The target was an antitoxin Xre/MbcA/ParS-like toxin-binding domain-containing protein from Gammaproteobacteria.

Target sequence: MSETMIVPEGKGFEIDYDNYERNPNRKFPTSEDWWNVFASSGKDEWENCTFKEELLDEVNNDLNLAMVINHFVGSKYQEWMKRKDISDLGGLSPAECIDTNFGMKRLRMLFLQGK

Starting nanobody (VHH) binder, numbered sequentially: EVQLVESGGGVVQPGGSLRLSCAASGFTNTFGMYYWYRQAAGIERELIASILGEGLKAYVDSVKGRFTISRDNSENTMYLQMNSLRAEDTGLYYCARQSYSRGFFDGGVFNRKIYWGQGTLVTVSS

Here is the predicted structure of the unmutated complex.
């Protein structure tokens, strides 16, 4: 898998892409720590989600990703998971993204980046 | 309406301390990262600190150990405690927040944008 796949530019939103993707020795908290804290913001809303089991199945039981999808997309996630016209995902659907390490990085960045 | 309002700037001697506040209003969810930026005369605005939630914090090297960012969710207020101030810390200090509201996702874009305060002036001089 190419590590040179597109990383969108986001002004005013600062994620250390090198620590998120490549280098754990940075002084900042790792990108994984940032993703986990970001996703935890969806905890309260997740408790009331009526499609938990179905959504978890779609994301290979990744709870953090499920909580984020529930917040930003909601009950229409099944249609969203199939979309291939999301430009920040480079022609991959969200469903295709979860099947690869680089796709997961793109998908997380879609939610974390600002515009 | 979304607003960020900074306060707490002033004139202080080198080695002194100031505490800046950023009162936020109008945001509809907890998904947000808050920032402090500063701008000295003739220089681009620079990010100096960020906070996600109440626990995950990041700083540029020039302020590490001297500045502490914090956030009080109950009052929707962010703070920057500035200690051991130096002349080079002089500038206009801005708080900023990125919005992560549930929005339209067609076309791969959430309605996200960055909101800025008006700034509060910090002058460090002997």
């Amino acid at each position: 898998m190419s590590e040179t796949m597109i990383v969108p530019e986001g002004k005013g939103f600062e994620i250390d892409y090198d620590n998120y993707e490549r280098n754990p020795n940075r002084k900042f908290p790792t990108s994984e720590d940032w993703w986990n804290v970001f996703a935890s913001s969806g905890k309260d809303e997740w408790e009331n989600c009526t499609f938990k089991e179905e959504l978890l199945d779609e994301v290979n039981n990744d709870l953090n990703l499920a909580m984020v999808i529930n917040h930003f997309v909601g009950s229409k996630y099944q249609e969203w998971m199939k979309r291939k016209d999301i430009s920040d995902l480079g022609g991959l659907s969200p469903a295709e993204c979860i099947d690869t390490n680089f796709g997961m990085k793109r998908l997380r960045m879609l939610f974390l980046q600002g515009k | 309406e979304v607003q960020l309002v900074e306060s707490g700037g002033g004139v202080v001697q080198p080695g002194g301390s100031l505490r800046l506040s950023c009162a936020a209003s109008g945001f509809t969810n907890t998904f947000g990262m808050y920032y402090w930026y500063r701008q000295a005369a003739g220089i681009e605005r620079e990010l100096i600190a960020s906070i996600l939630g109440e626990g995950l914090k990041a700083y540029v090297d020039s302020v590490k150990g001297r500045f502490t960012i914090s956030r009080d969710n109950s009052e929707n207020t962010m703070y920057l405690q500035m200690n051991s101030l130096r002349a080079e810390d002089t500038g206009l200090y801005y708080c900023a927040r990125q919005s992560y509201s549930r929005g339209f996702f067609d076309g791969g874009v959430f309605n996200r944008k960055i909101y800025w305060g008006q700034g509060t002036l910090v002058t460090v001089s002997s």

All structures came from models, and their effects on binding were predicted by scoring rather than measured.

The first candidate carried the binder replacements F31R and L52V, and it ranked worse than the starting design. In the binder, Phe31 of CDR1 had rested against target Phe38, Ser41, Gly42, His71 and Phe72, while Leu52 of CDR2 had covered target Trp34, Val37 and Phe38. The candidate yielded no reliable pose. A charge in an aromatic patch and a shorter hydrophobic side chain could each have spoiled the fit. The starting design remained the current lead.

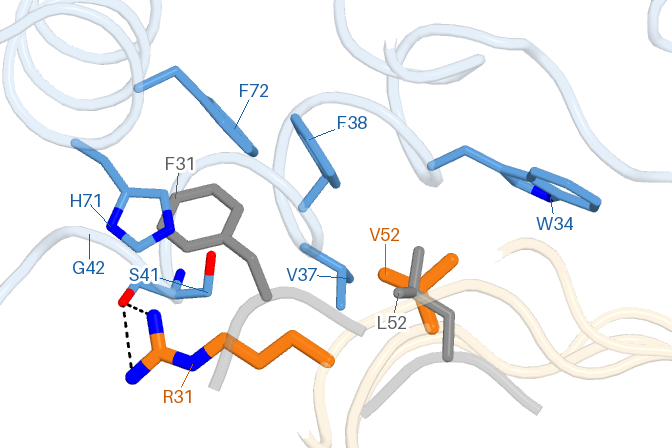
F31R and L52V, with old side chains gray, new ones orange, and target residues including Trp34, Phe38 and Phe72 blue. These views use one predicted model apiece and draw its polar contacts as dashes; a bond that most other predictions lack is treated as absent in the text.

Combining F31N, Y35L, S50Y and V109E reduced predicted binding relative to the current lead. The binder could not be placed with confidence. Of the four original residues, only Phe31 had made substantial contact, so trading its ring for a small polar amide was a plausible cause, although the other replacements may have contributed.

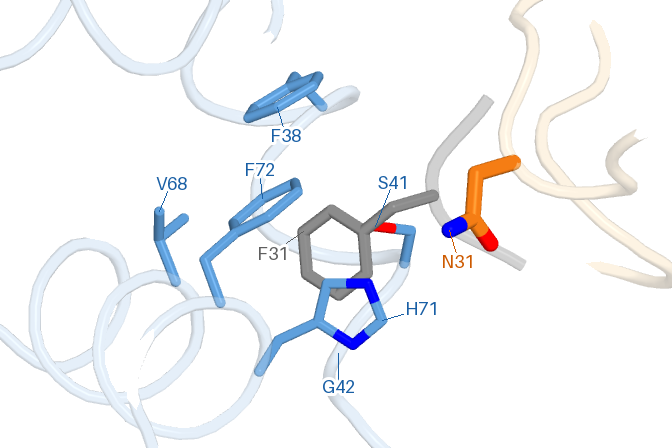
F31N near target Phe38, His71 and Phe72.

A candidate with N29M, Y35F, L52I and L56Q scored below the current lead. Binder Asn29 had touched target His71, and the two CDR2 leucines had shared target Trp34 and Val37. No dependable pose emerged, but isoleucine's different branching and glutamine's polarity may have suited that hydrophobic helix face poorly.

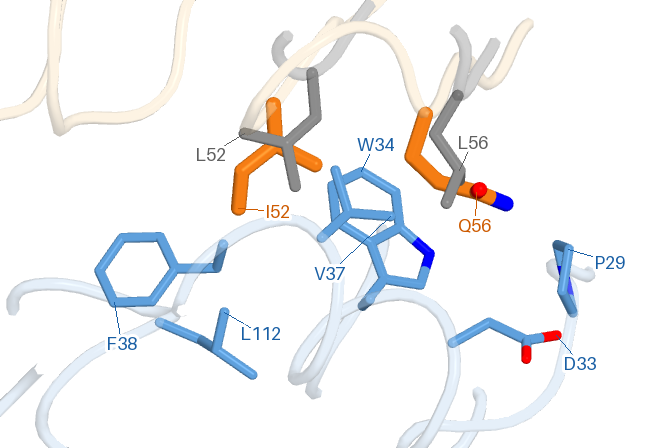
L52I and L56Q near target Trp34, Val37 and Phe38.

With F31L and G107S, the binder ranked worse, and its placement was uncertain. Leucine preserved hydrophobicity at position 31 but lacked the flat ring that had lain against target Phe38, His71 and Phe72. Binder Gly107 had made little contact, though replacing a glycine could also have restricted the shape of CDR3.

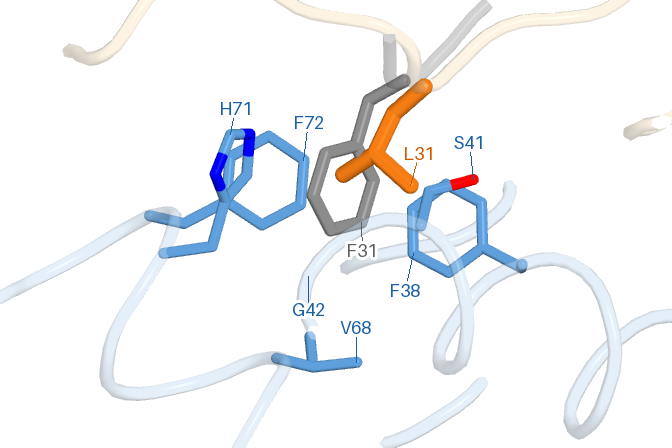
F31L near target Phe38, Gly42 and Phe72.

The CDR3 replacements R112T and I114T reduced predicted binding. Binder Arg112 had hydrogen-bonded to the backbone of target Gln113 and lain against that residue and Gly114, whereas binder Ile114 had no consistent partner. Without a trustworthy new pose, lost contacts could not be distinguished from a change in the loop's shape.

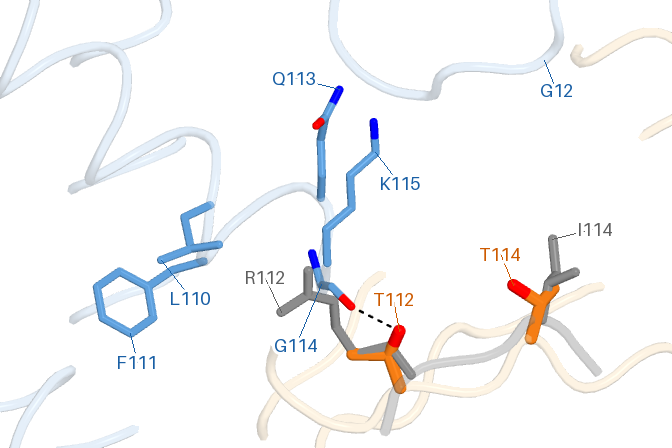
R112T and I114T near target Gln113, Gly114 and Lys115.

Together, L56F, F105Y, G107Q and R112T scored below the current lead. They altered the binder's contact points with target Trp34 (Leu56), Trp80 (Phe105) and Gln113 (Arg112), and added a side chain at a CDR3 glycine. The resulting complex was too uncertain to show which replacement mattered.

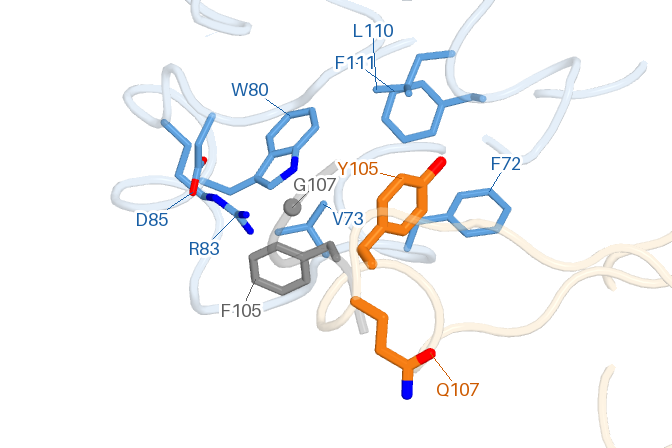
F105Y and G107Q near target Trp80, Arg83 and Asp85.

The pair T30N and G107D ranked better than the current lead. Binder Gly107 had only grazed the target loop around Arg83, whereas Asp107 formed a salt bridge with target Lys115. In CDR1, Thr30 had hydrogen-bonded to the backbone of target Ser41; Asn30 bonded to that serine through its own backbone and also nestled against it.

The pose shifted, adding hydrogen bonds from the backbones of binder Tyr100 and Asp106 to target His71 and Arg83, respectively, while binder Phe105 left target Trp80. Charge pairing was a reasonable explanation for the gain, but neither replacement was tested alone. Both were carried forward in the new lead.

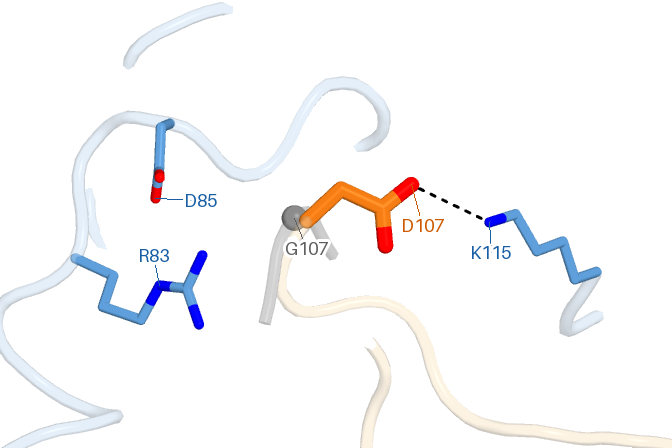
G107D near target Arg83, Asp85 and Lys115.

Adding G53N, S101L, F110P and R112A greatly improved predicted binding. In CDR3, Pro110 kept the former phenylalanine's contacts with target Phe72, Leu110 and Phe111, giving up Val73 and Trp80. Binder Ala112 lost the arginine's hydrogen bonds but stayed against target Gly114. Both new residues formed backbone-to-backbone hydrogen bonds with target Lys115, suggesting that smaller side chains, perhaps helped by proline's rigidity, let the two main chains pair.

Elsewhere, binder Asn53 settled against target Val37, while binder Leu101, like the serine before it, made little contact. Binder Met33 reached target Phe28, and binder Tyr35 and Leu47 reached target Lys27, although binder Phe31 parted from target Phe72. The credit belonged to the four replacements as a group, and this candidate became the current lead.

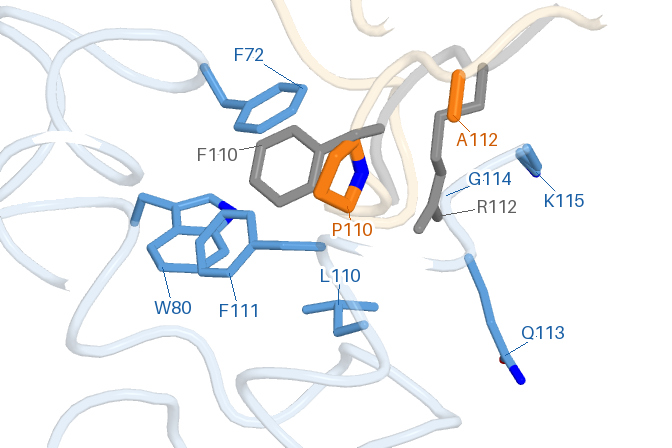
F110P and R112A near target Phe72, Leu110, Gly114 and Lys115.

M33I with V109T scored far below the current lead. Binder Ile33 retained target Trp34 but lacked methionine's contact with Phe28, and binder Thr109 retained target Leu110 and Lys115 but lost Gly114. Three hydrogen bonds also disappeared, including the one between binder Pro110 and target Lys115. Shorter reach in CDR1 or added polarity in CDR3 may thus have disturbed interactions beyond the replaced residues.

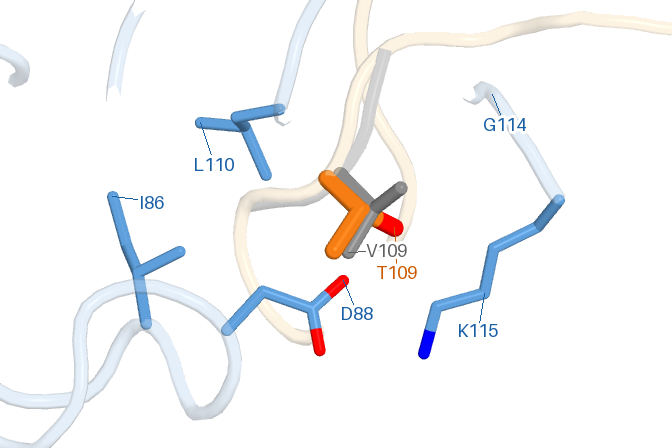
V109T near target Leu110, Gly114 and Lys115.

For F31V, Y100H, F105Y and V109T, predicted binding was sharply reduced. Binder Val31 merely brushed target Ser41, where phenylalanine had covered a broad patch. Binder His100 kept target Phe38 and His71 but lost tyrosine's contacts with Phe72 and Leu112. In the shifted pose, binder Tyr105 also left target Lys115, and Thr109 again missed target Gly114. Shrinking two aromatic side chains probably left the target's hydrophobic surface less well covered.

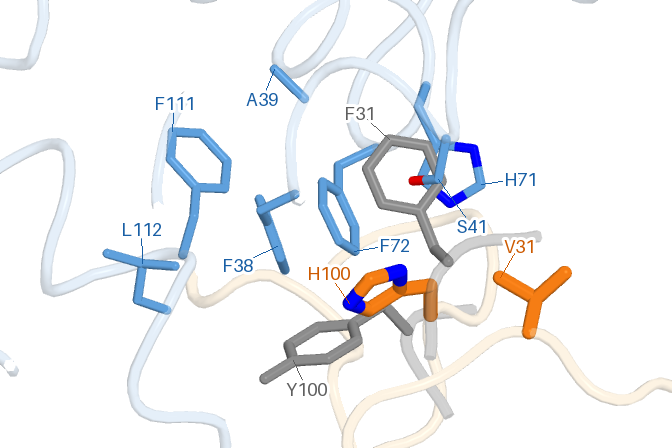
Y100H and F31V near target Phe38, His71, Phe72 and Leu112.

The candidate bearing N30S, Y35I, Q98L and F105L ranked far worse. Binder Ser30 still hydrogen-bonded to target Ser41, but Ile35 and Leu105 lost the contacts their aromatic predecessors had made with target Lys27 and Lys115, respectively. Binder Leu98, lacking an amide, could not reproduce glutamine's hydrogen bond to the backbone of target Gln113. These losses may have acted together.

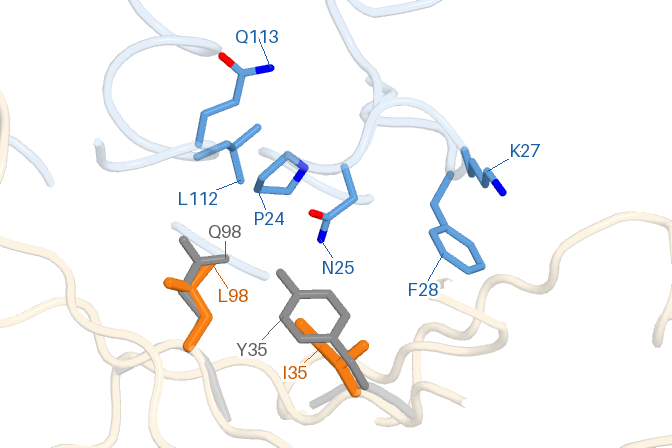
Q98L and Y35I near target Lys27, Phe28, Leu112 and Gln113.

N30E and Q98L together reduced predicted binding by a large margin. The hydrogen bond from binder position 98 to target Gln113 was again missing. Binder Glu30 gave up asparagine's interactions with target Ser41 and brought a negative charge close to target Asp44, where repulsion was likely. Several existing contacts with target Lys27 and Phe28 were lost as well.

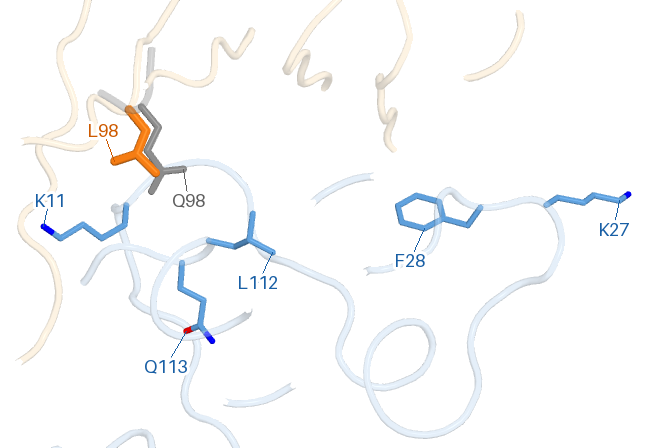
Q98L near target Lys27, Leu112 and Gln113.

With L101E and A112R, the candidate scored far below the current lead. Binder position 101 remained at the margin of the interface. The restored Arg112 bonded to the backbones of target Leu112 and Gln113, but alanine's main-chain pairing with target Lys115 vanished, and the shifted pose lost contacts with target Lys27 and Phe28. This fitted the idea that backbone pairing mattered more than arginine's bonds, although the new glutamate could also have been responsible.

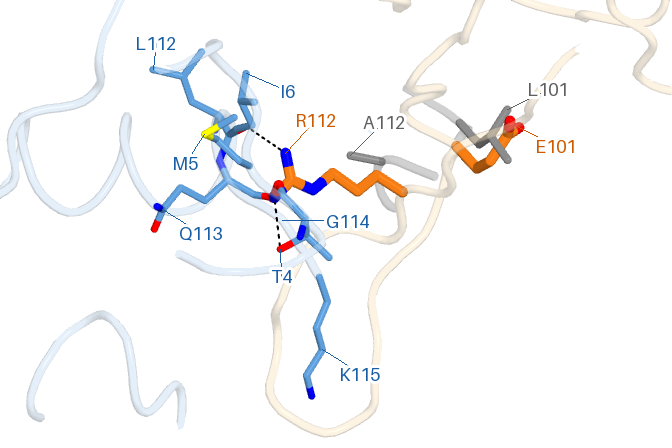
A112R and L101E near target Leu112, Gln113 and Lys115.

Y35H, L56V, Y100W and D107E gave a candidate that ranked far worse. Binder Val56 and Trp100 kept their predecessors' partners, and the tryptophan added a hydrogen bond to the backbone of target Phe111. However, binder His35 lost target Lys27, and Glu107 did not maintain the salt bridge to target Lys115. Since glutamate carries the same charge as aspartate, that bridge may have depended on side-chain length.

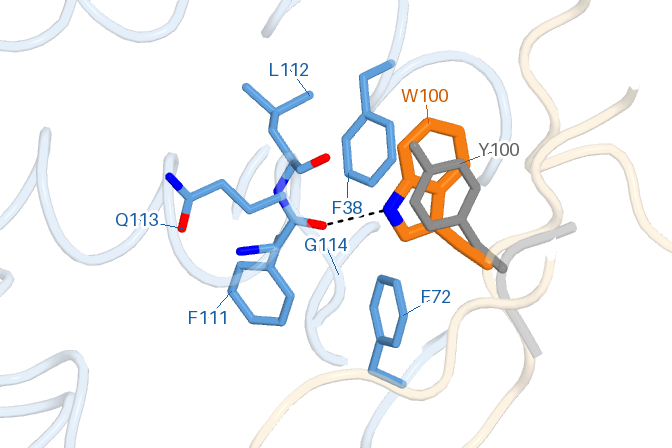
Y100W near target Phe38, Phe72, Phe111 and Leu112, with the old binder laid onto the new pose.

After F31N, L56Y, Q98T and F104I, predicted binding was much reduced. Binder Asn31 offered a backbone hydrogen bond to target Ser41 in place of the ring's broad packing. Tyr56 kept target Val37 but exchanged Asp33 and Trp34 for Ser40. In CDR3, Thr98 lost target Gln113, and Ile104 held target Trp80 but not Val73. The binder shifted and found other contacts, which apparently did not compensate.

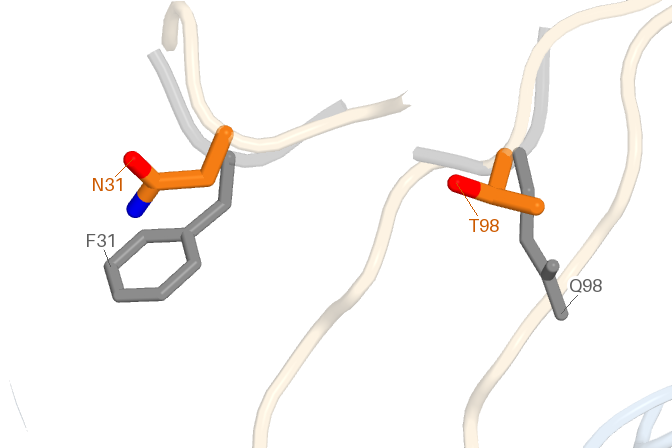
F31N and Q98T, with the old binder laid onto the new pose.

A candidate combining F31M, Y35T, I51W and L52V scored far below the current lead and had no reliable pose. Binder Phe31 and Leu52 had both met target Phe38, and binder Tyr35 had met target Lys27. Ile51 of the binder had scarcely touched the target, so a bulky tryptophan there may instead have disturbed the nanobody's own structure.

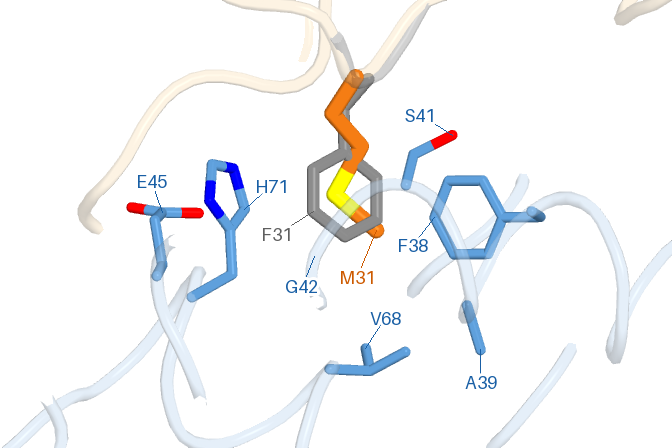
F31M near target Phe38, Ser41, Val68 and His71.

Pairing F31M with R102Y gave a far worse ranking. Binder Arg102 had formed a salt bridge with target Glu45 and leaned on target His71, which binder Phe31 also contacted. Tyrosine could not supply the charge, nor methionine the ring. Either loss could have mattered, but the modelled pose was too doubtful to tell.

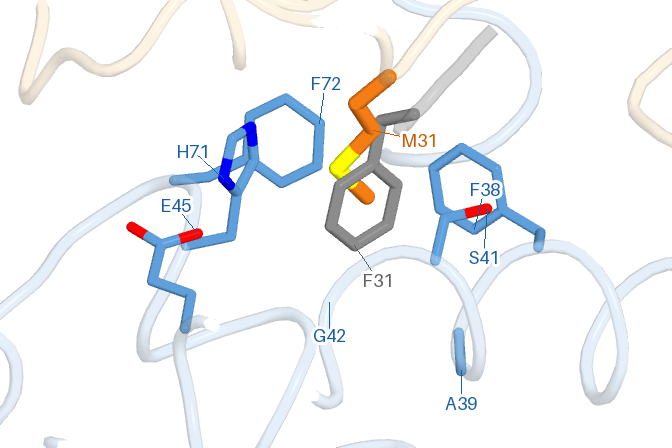
F31M near target Phe38, Glu45, His71 and Phe72.

K57R with A112Y scored below the current lead. Binder position 57 only skimmed target Trp34 before and after. Binder Tyr112 lay against target Gly114 and Lys115 and bonded to the latter's backbone, but no longer through alanine's main-chain pairing. Although binder Asn53 gained hydrogen bonds, Ser50 lost its bond to target Lys27 and Tyr100 its packing against target Leu112. The larger residue at binder position 112 may have unsettled the fit, but these mixed changes gave no clear explanation.

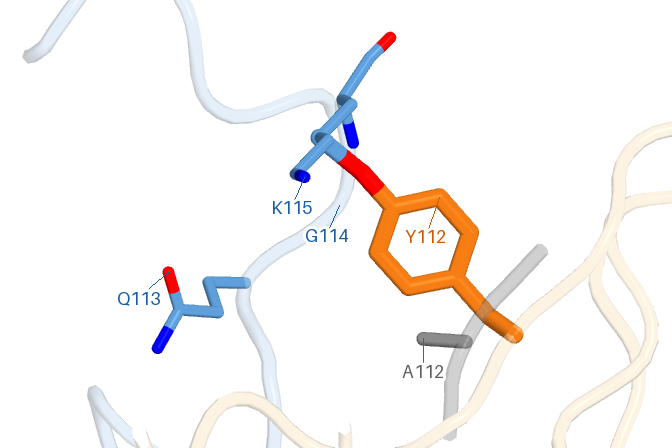
A112Y near target Gln113, Gly114 and Lys115.

The best design overall was therefore the lead carrying T30N, G53N, S101L, G107D, F110P and R112A. It ranked far better than the starting nanobody, and its interface was predicted with confidence.

Final sequence: EVQLVESGGGVVQPGGSLRLSCAASGFTNNFGMYYWYRQAAGIERELIASILNEGLKAYVDSVKGRFTISRDNSENTMYLQMNSLRAEDTGLYYCARQSYLRGFFDDGVPNAKIYWGQGTLVTVSS

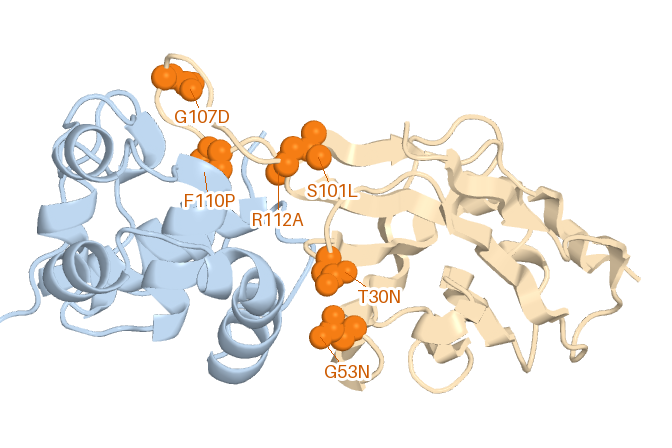
The final complex, with the target pale blue, the binder pale orange, and side chains that differ from the start as orange spheres.

Against this target, the predictions favored aromatic and hydrophobic cover over the helices. Binder Phe31 and Tyr100 served the patch around target Phe38 and His71, binder Met33, Leu52 and Leu56 surrounded target Trp34, and binder Phe104 met target Val73 and Trp80. They also favored a CDR3 that lay close along the target's C-terminus, with hydrophobic Val109 beside compact Pro110 and Ala112, whose backbones paired with that of target Lys115.

Around these contacts, the preferred design placed a short acidic side chain at binder position 107 for target Lys115, arginine at 102 for target Glu45, glutamine at 98 for the backbone of target Gln113, tyrosine at 35 for target Lys27, and a neutral polar residue at 30 for target Ser41.

The predictions argued against replacing binder Phe31, even with another hydrophobic residue, against negative charge near target Asp44, and against bulk at binder position 112. Seemingly conservative replacements such as L52V, V109T and D107E also appeared only in lower-ranked candidates. Because every candidate combined replacements, these preferences for individual positions remained inferences.